The target is an Imm59 family immunity protein from Lactobacillaceae, or possibly one domain of it. Its binding site brings together helical stretches and loops from both ends of the chain, mixing charged side chains with exposed hydrophobic ones.

Target sequence: MDEKSAKKIITNENLDVNWFNAHELRPYEMVISKVDGRYAVFGTDERAGVWGLITKFDDEEKALDDLIKKARIKI

The binder is an antibody Fv, which starts as: VH: EVQLQQSGAELVKAGASVKLSCPASGLDFTESIMHWVKQRPEQGLEWIGRIIVIKRSAKFDPKFQGKATITADTSSNTAYLQLSSLTSEDTAVYYCARQESFALLYWGQGTTLTVSS VL: DIQMTQSSSSFSVSLGDRVTITCKATEDINKLLAWYQQKPGSAPRLLISGASTLQTGVPSRFSGSGSGKDYTLSITSLQTEDVATYYCQQTLLIPLTFGGGTKLEIK

Computed backbone of the complex, before any changes:
């Protein structure tokens, strides 16, 4: 999905997403950021630390698909 | 192997309530997003709503607000659809389905609900 | 709410035909569209997700295409087992609405 569609879903479903470093890391959210020309997707724990694996993508649309899938089930 | 084994056919009087069950196996139920879909006789598919199991968060089509309740029980790996104040318009087959990515990949066999006067 | 329209409710078809089923959304759904096949007495079966991604185990004679509001499902060589009703569904915004369905019937 493109950025416009991802933002629509985030708003429509009230998903907890930190959108391209819009703010510092918060507990229990999904994060998407751009690092060295690649897109990183990861969740945060109760201490706002990285929870689990950081998944990296060259394609933004694949990164946004992954972000939305994970943000739906993230506590 | 993922299976959604829906409860058997129901015959219920108008004005009553019914609770349809969708036991799931072969999957991580806690990470599931479970949907319910209505199909009236000789009619198309109608999306009722979905529940994000781990969040216990249900969302519905506005047409089903107040008619339908979707719940889940992680101890039995079962999703439920409750329908209240039954009318003849509620006579249909009800499917449960599990979302995979952005579509409904796994479907139950359907439960036929008949509402009698 | 996003409404989904399938312009034809039924087609009369012959074995080996190329069949094209259309689906139109009231808003741009950015390829967040699924296609399902349903045979009488059975649950729907997912054929295609993301407008064009063929589900594992679905024959390669099925394909999906489209963008924006306009989407198509194609069958390049119709088989007897393809006689069914086909539904599109937009998967962008709740409520996740279905099209009205298109039934294939043998001539």
């Amino acid at each position: 999905m493109d950025e416009k569609s991802a933002k629509k879903i985030i708003t429509n479903e009230n998903l907890d997403v930190n959108w391209f470093n819009a703010h510092e890391l918060r507990p229990y959210e999904m994060v998407i950021s751009k690092v060295d020309g690649r897109y990183a997707v990861f969740g945060t724990d109760e201490r706002a630390g990285v929870w689990g694996l950081i998944t990296k993508f060259d394609d933004e649309e694949k990164a946004l698909d992954d972000l939305i899938k994970k943000a739906r089930i993230k506590i | 192997e993922v299976q959604l084994q829906q409860s058997g056919a129901e015959l219920v009087k108008a004005g009553a309530s019914v609770k349809l069950s969708c036991p799931a196996s072969g999957l991580d139920f806690t990470e599931s997003i479970m949907h319910w879909v209505k199909q009236r006789p000789e009619q198309g598919l109608e999306w009722i709503g979905r529940i994000i199991v781990i969040k216990r968060s249900a969302k519905f089509d506005p047409k089903f607000q107040g008619k339908a309740t979707i719940t889940a029980d992680t101890s039995s790996n079962t999703a439920y659809l409750q329908l209240s104040s039954l009318t003849s318009e509620d006579t249909a087959v009800y499917y449960c389905a599990r979302q995979e990515s952005f579509a409904l990949l796994y479907w139950g066999q359907g439960t036929t609900l008949t509402v009698s006067s | 709410d996003i409404q989904m329209t399938q312009s034809s409710s039924s087609f009369s078809v012959s074995l080996g035909d190329r069949v094209t089923i259309t689906c139109k959304a009231t808003e741009d759904i950015n390829k967040l569209l699924a296609w399902y096949q349903q045979k009488p007495g059975s649950a729907p079966r997912l054929l295609i997700s993301g407008a064009s991604t063929l589900q594992t185990g679905v024959p390669s004679r099925f394909s999906g295409s489209g963008s924006g509001k306009d989407y198509t499902l194609s069958i390049t060589s119709l088989q007897t087992e393809d006689v069914a009703t086909y539904y599109c569904q937009q998967t962008l915004l709740i409520p996740l609405t279905f099209g009205g369905g298109t039934k294939l019937e043998i001539k």

Every structure and binding outcome here is computed, not measured. Binder residues carry HC or LC for the heavy or light chain, unmarked residues belong to the target, and numbering runs sequentially along each chain. Each step edits the best design so far, called the parent sequence, and is compared with it.

The first step is LC L32F + LC L92Q. LC Leu32 rests against the target's Met1, and LC Leu92 against Ser5 and Ile9. The variant is predicted to bind the target much worse, so the starting design stays. With no reliable bound arrangement, there are no new contacts to read. Extra bulk beside Met1 or a polar group beside Ile9 could be responsible.

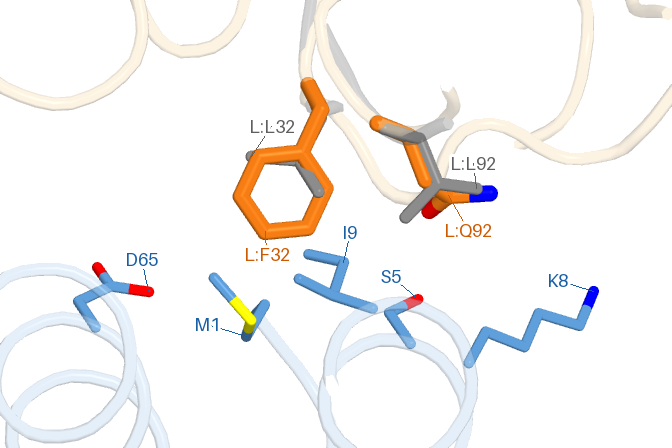
LC L32F + LC L92Q laid onto the earlier design's pose, with old side chains in gray, new ones in orange, and target residues including Met1, Ser5 and Ile9 in blue. In every panel, a dashed line is a polar contact in that particular model; the text follows the consensus of the predictions, so the two can differ.

Next comes HC E31M + HC S101D. HC Glu31 only grazes Ile73, and HC Ser101 brushes Lys69 and Arg72. The pair leaves the binder's predicted hold tighter, and both edits enter the parent sequence. HC Met31 now lies against Ile73, while HC Asp101 meets Lys69 in a salt bridge. Both are sensible chemical matches, though this step cannot divide the credit.

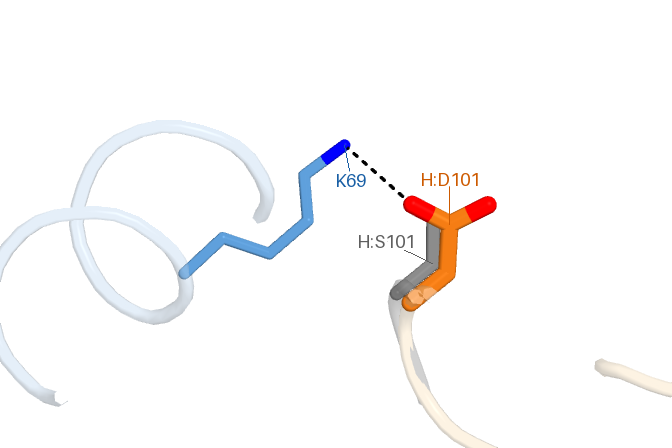
HC S101D beside the target's Lys69.

HC F102Y adds a hydroxyl to a CDR-H3 ring that sits against Met1, Asp65 and Lys69. Following this edit, the binder is expected to bind less tightly, and the phenylalanine stays. The tyrosine hydrogen bonds to Asp65 but loses Lys69. Two of the parent's salt bridges also go, HC Asp101 to Lys69 and LC Glu27 to Lys8, so the new bond probably costs more than it returns.

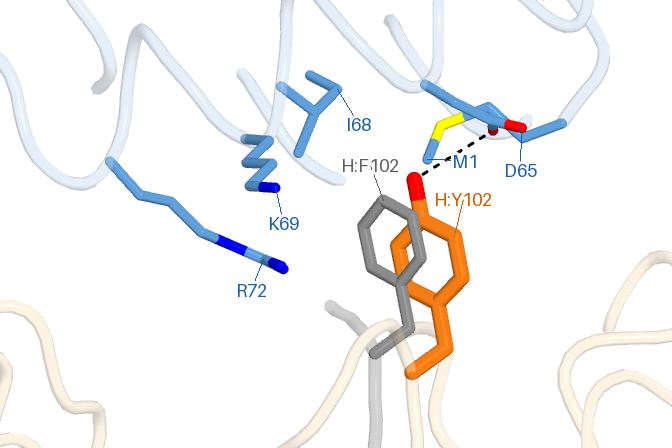
HC F102Y among the target's Met1, Asp65, Ile68, Lys69 and Arg72.

HC I52Q puts an amide in CDR-H2, where the isoleucine leans on Arg72. This variant is predicted to bind worse and is set aside. The glutamine keeps that contact and adds a hydrogen bond to the Arg72 backbone, but HC Lys55 loses its own bond to that backbone and its contact with Ile73. The amide seems to compete with a neighbor.

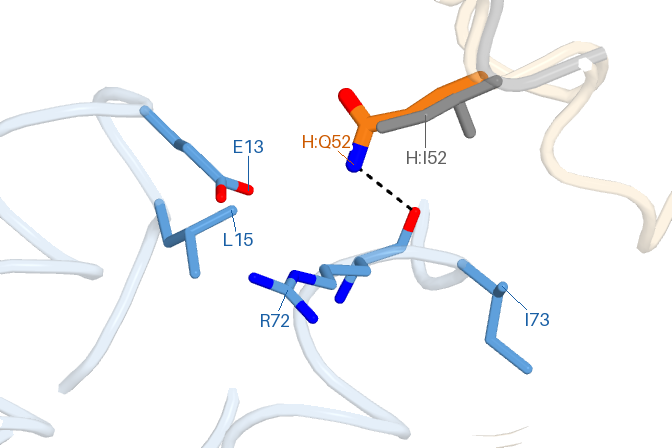
HC I52Q with the target's Glu13, Leu15, Arg72 and Ile73.

In HC I54L + LC D28F, the heavy chain isoleucine being replaced nestles against Ile73 and Ile75, while the light chain aspartate just reaches Lys8. The edits leave the modelled hold far looser, and neither is kept. The variant has no trustworthy placement on the target, so contacts cannot say which edit does the damage.

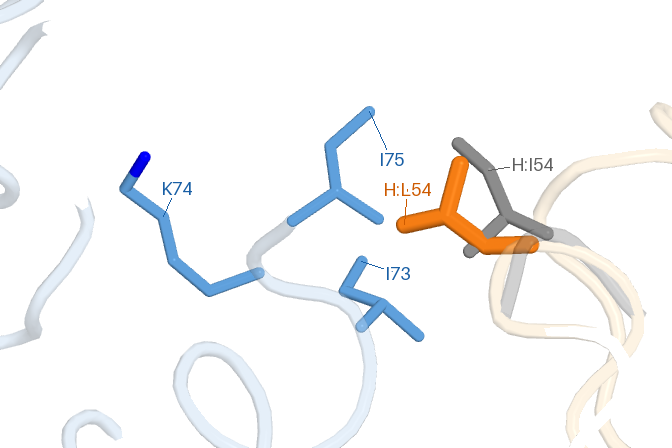
HC I54L near the target's Ile73, Lys74 and Ile75, with the variant laid onto the earlier design's pose.

LC N30Q lengthens by one carbon a CDR-L1 side chain that hydrogen bonds to Asp2 and Ser5. With this edit, the binder is predicted to bind much less tightly, so the parent sequence stands. The glutamine touches Met1 and Asp2 and bonds to the Asp2 backbone, but lets go of Ser5. Elsewhere, contacts with Lys8, Ile9 and Glu13 are lost, although HC Lys59 gains a bond to the Asn12 backbone. The side chain may simply be too long for this spot.

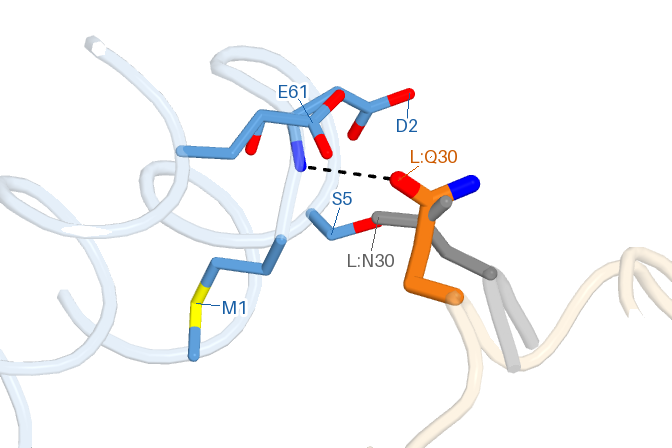
LC N30Q with the target's Met1, Asp2, Ser5 and Glu61.

HC I54L now appears alone, moving the branch point of the side chain that meets Ile73 and Ile75. The variant is computed to bind worse and is dropped. Leucine only skims the two target isoleucines. Since it matches the old residue in size and is similarly hydrophobic, shape is the likely difference.

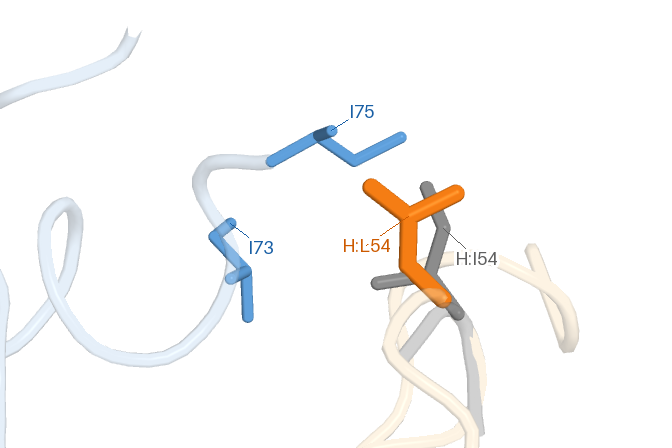
HC I54L beside the target's Ile73 and Ile75.

HC I54M offers a flexible, unbranched chain to the same Ile73 and Ile75 patch. It leaves the predicted hold looser, and HC Ile54 remains. Methionine reaches Ile75 but gives up Ile73, while HC Lys55 gains a hydrogen bond to the Lys74 backbone. Together with the leucine result, this suggests that branching close to the backbone helps cover both target residues at once.

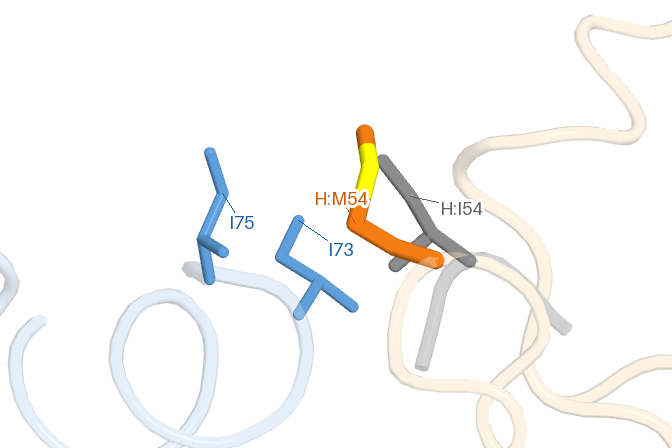
HC I54M beside the target's Ile73 and Ile75.

HC R50M swaps a neutral side chain for the arginine that forms a salt bridge with Glu13. Afterward, the binder is expected to bind less tightly, so the arginine is retained. Methionine hardly meets Glu13, and HC Lys59 also loses touch with it. HC Phe102 picks up Ile68, but that apparently cannot replace the charge pair.

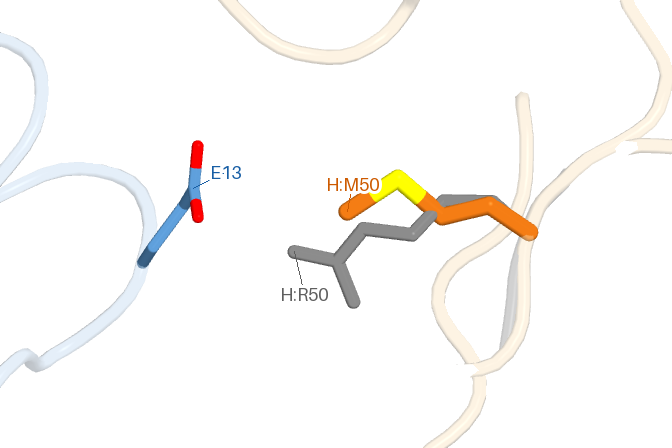
HC R50M next to the target's Glu13.

LC L93M alters a CDR-L3 leucine that lies along Lys8 and Asn12. The variant is predicted to bind far worse and goes no further. Methionine keeps only Asn12, and the LC Glu27 salt bridge to Lys8 disappears, while HC Phe102 again gains Ile68. The leucine may help hold the flexible Lys8 where its charged partner can reach it.

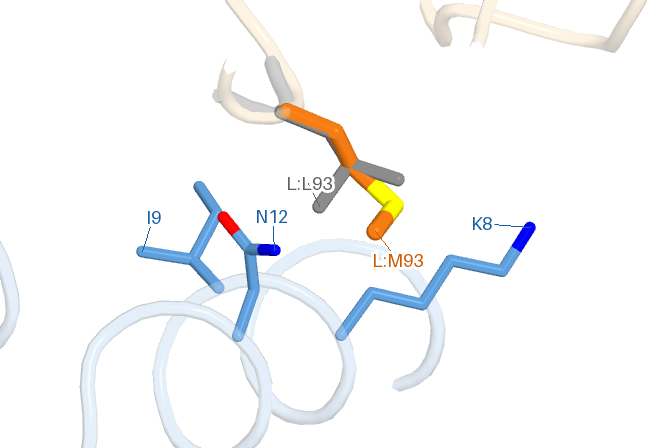
LC L93M with the target's Lys8, Ile9 and Asn12.

LC L96W places a large ring further along CDR-L3, where the leucine has no lasting contact with the target. The edit leaves the computed hold tighter and joins the parent sequence. Tryptophan only brushes Arg72, so direct contacts do little to explain the gain. It might fill space or steady the neighboring loops.

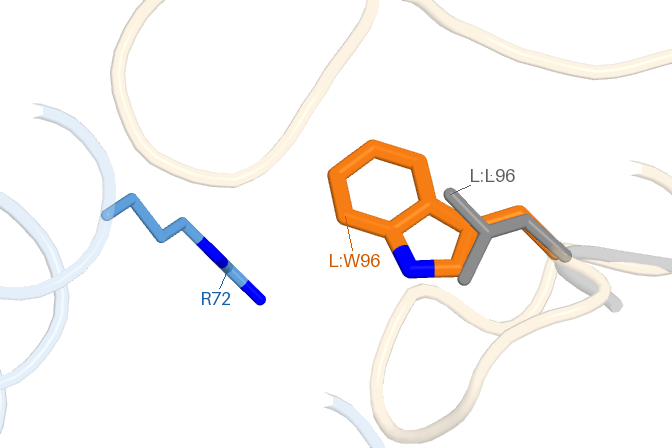
LC L96W near the target's Arg72.

LC N30D changes the charge, but not the length, of the asparagine bonded to Asp2 and Ser5. Following this edit, the binder is predicted to bind more tightly, and the aspartate is carried forward. It keeps the Ser5 hydrogen bond, bonds to the Asp2 backbone and rests against Met1 and Ser5. These contacts apparently outweigh the like charge on nearby Asp2. Glutamine also reaches Met1 and that backbone, so a short side chain that keeps Ser5 looks like the important difference.

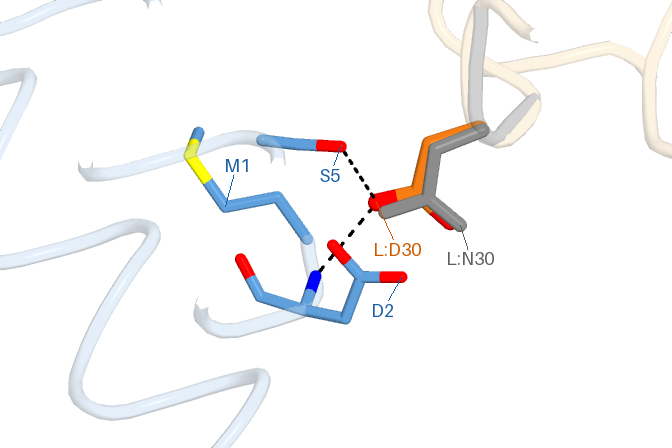
LC N30D with the target's Met1, Asp2 and Ser5.

LC L93N + LC I94S makes two hydrophobic neighbors polar. In the parent sequence, LC Leu93 covers Lys8, Ile9 and Asn12, while LC Ile94 touches Glu13 and bonds to Asn12 through its own backbone. The variant is modelled as binding much worse, and both edits are discarded. The binder shifts on the target, leaving LC Asn93 grazing Arg72 and LC Ser94 without a steady partner. The HC Arg50 salt bridge and some heavy chain contacts with Arg72 and Ile73 also vanish. One or both original residues probably help seat the whole Fv.

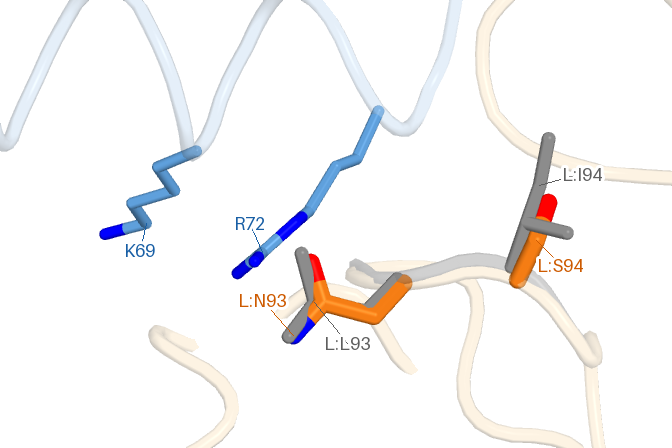
LC L93N + LC I94S with the target's Lys69 and Arg72, the old binder laid onto the new pose.

HC M31R brings a positive charge to CDR-H1, where methionine lies against Ile73. It leaves the predicted hold about as it was, and the parent sequence keeps methionine. Arginine makes only glancing contact with Ile73, so close packing here seems to matter little. That hints, without proving it, that HC S101D is the more useful half of the earlier pair.

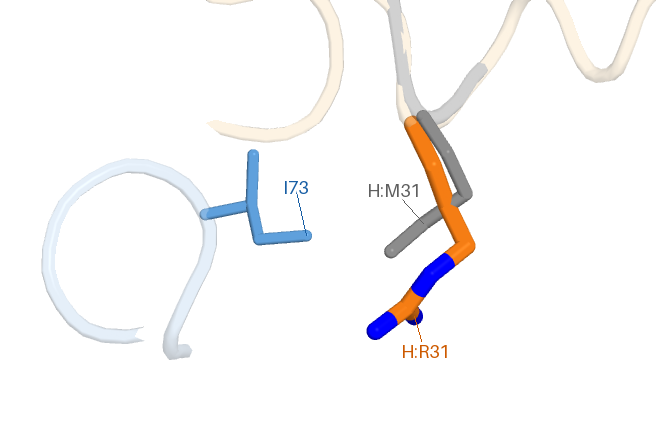
HC M31R beside the target's Ile73.

HC R50E + HC I52F reverses the charge paired with Glu13 and enlarges the residue touching Arg72 and Ile73. With these edits, the binder is expected to bind far less tightly, and neither is adopted. HC Glu50 finds no stable target contact, and HC Phe52 keeps Arg72 but not Ile73. Losing the salt bridge is a plausible cause, as with HC R50M, though the ring may contribute too.

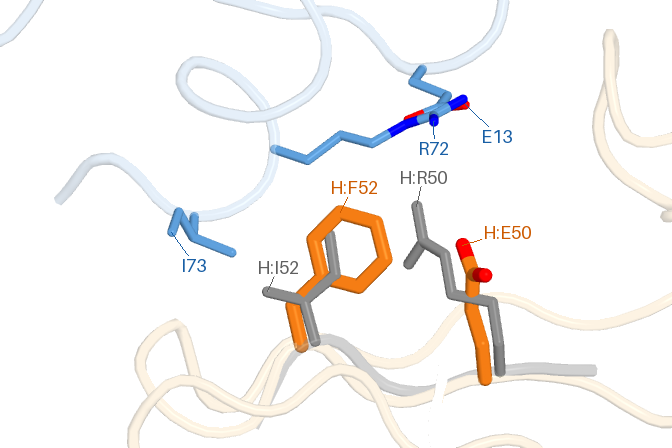
HC R50E + HC I52F with the target's Glu13, Arg72 and Ile73.

The best design overall carries HC E31M + HC S101D + LC N30D + LC L96W, and is predicted to bind far better than the start, with a confidently modelled interface.

Its sequence is: VH: EVQLQQSGAELVKAGASVKLSCPASGLDFTMSIMHWVKQRPEQGLEWIGRIIVIKRSAKFDPKFQGKATITADTSSNTAYLQLSSLTSEDTAVYYCARQEDFALLYWGQGTTLTVSS VL: DIQMTQSSSSFSVSLGDRVTITCKATEDIDKLLAWYQQKPGSAPRLLISGASTLQTGVPSRFSGSGSGKDYTLSITSLQTEDVATYYCQQTLLIPWTFGGGTKLEIK

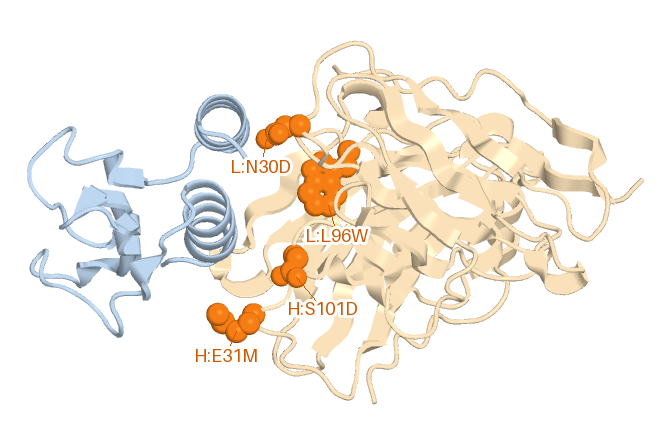
The whole final complex, with the target in pale blue, the binder in pale orange and the side chains that differ from the start as orange spheres.

So what does this target want from a binder? Along its N-terminal stretch, the predictions favor a short hydrogen bond acceptor at LC position 30, preferably aspartate, facing Ser5 and the Asp2 backbone. They also favor keeping the branched hydrophobic side chains that line Met1 through Glu13: most clearly LC Leu93, with LC Leu32, LC Leu92 and LC Ile94 tested only in paired edits.

Along the C-terminal stretch, they favor phenylalanine at HC position 102 and isoleucines at HC positions 52 and 54, against Arg72, Ile73 and Ile75. Tryptophan at LC position 96 helps despite little direct contact, and HC position 31 accepts methionine or arginine. Across the site, the preferred design pairs opposite charges: HC Arg50 with Glu13, HC Asp101 with Lys69 and LC Glu27 with Lys8.

The predictions argue against breaking those pairs, lengthening LC position 30, or adding a hydrogen bond at the expense of a neighbor's contacts. Even mild hydrophobic swaps are disfavored at HC Ile54 and LC Leu93, where the exact shape seems to matter.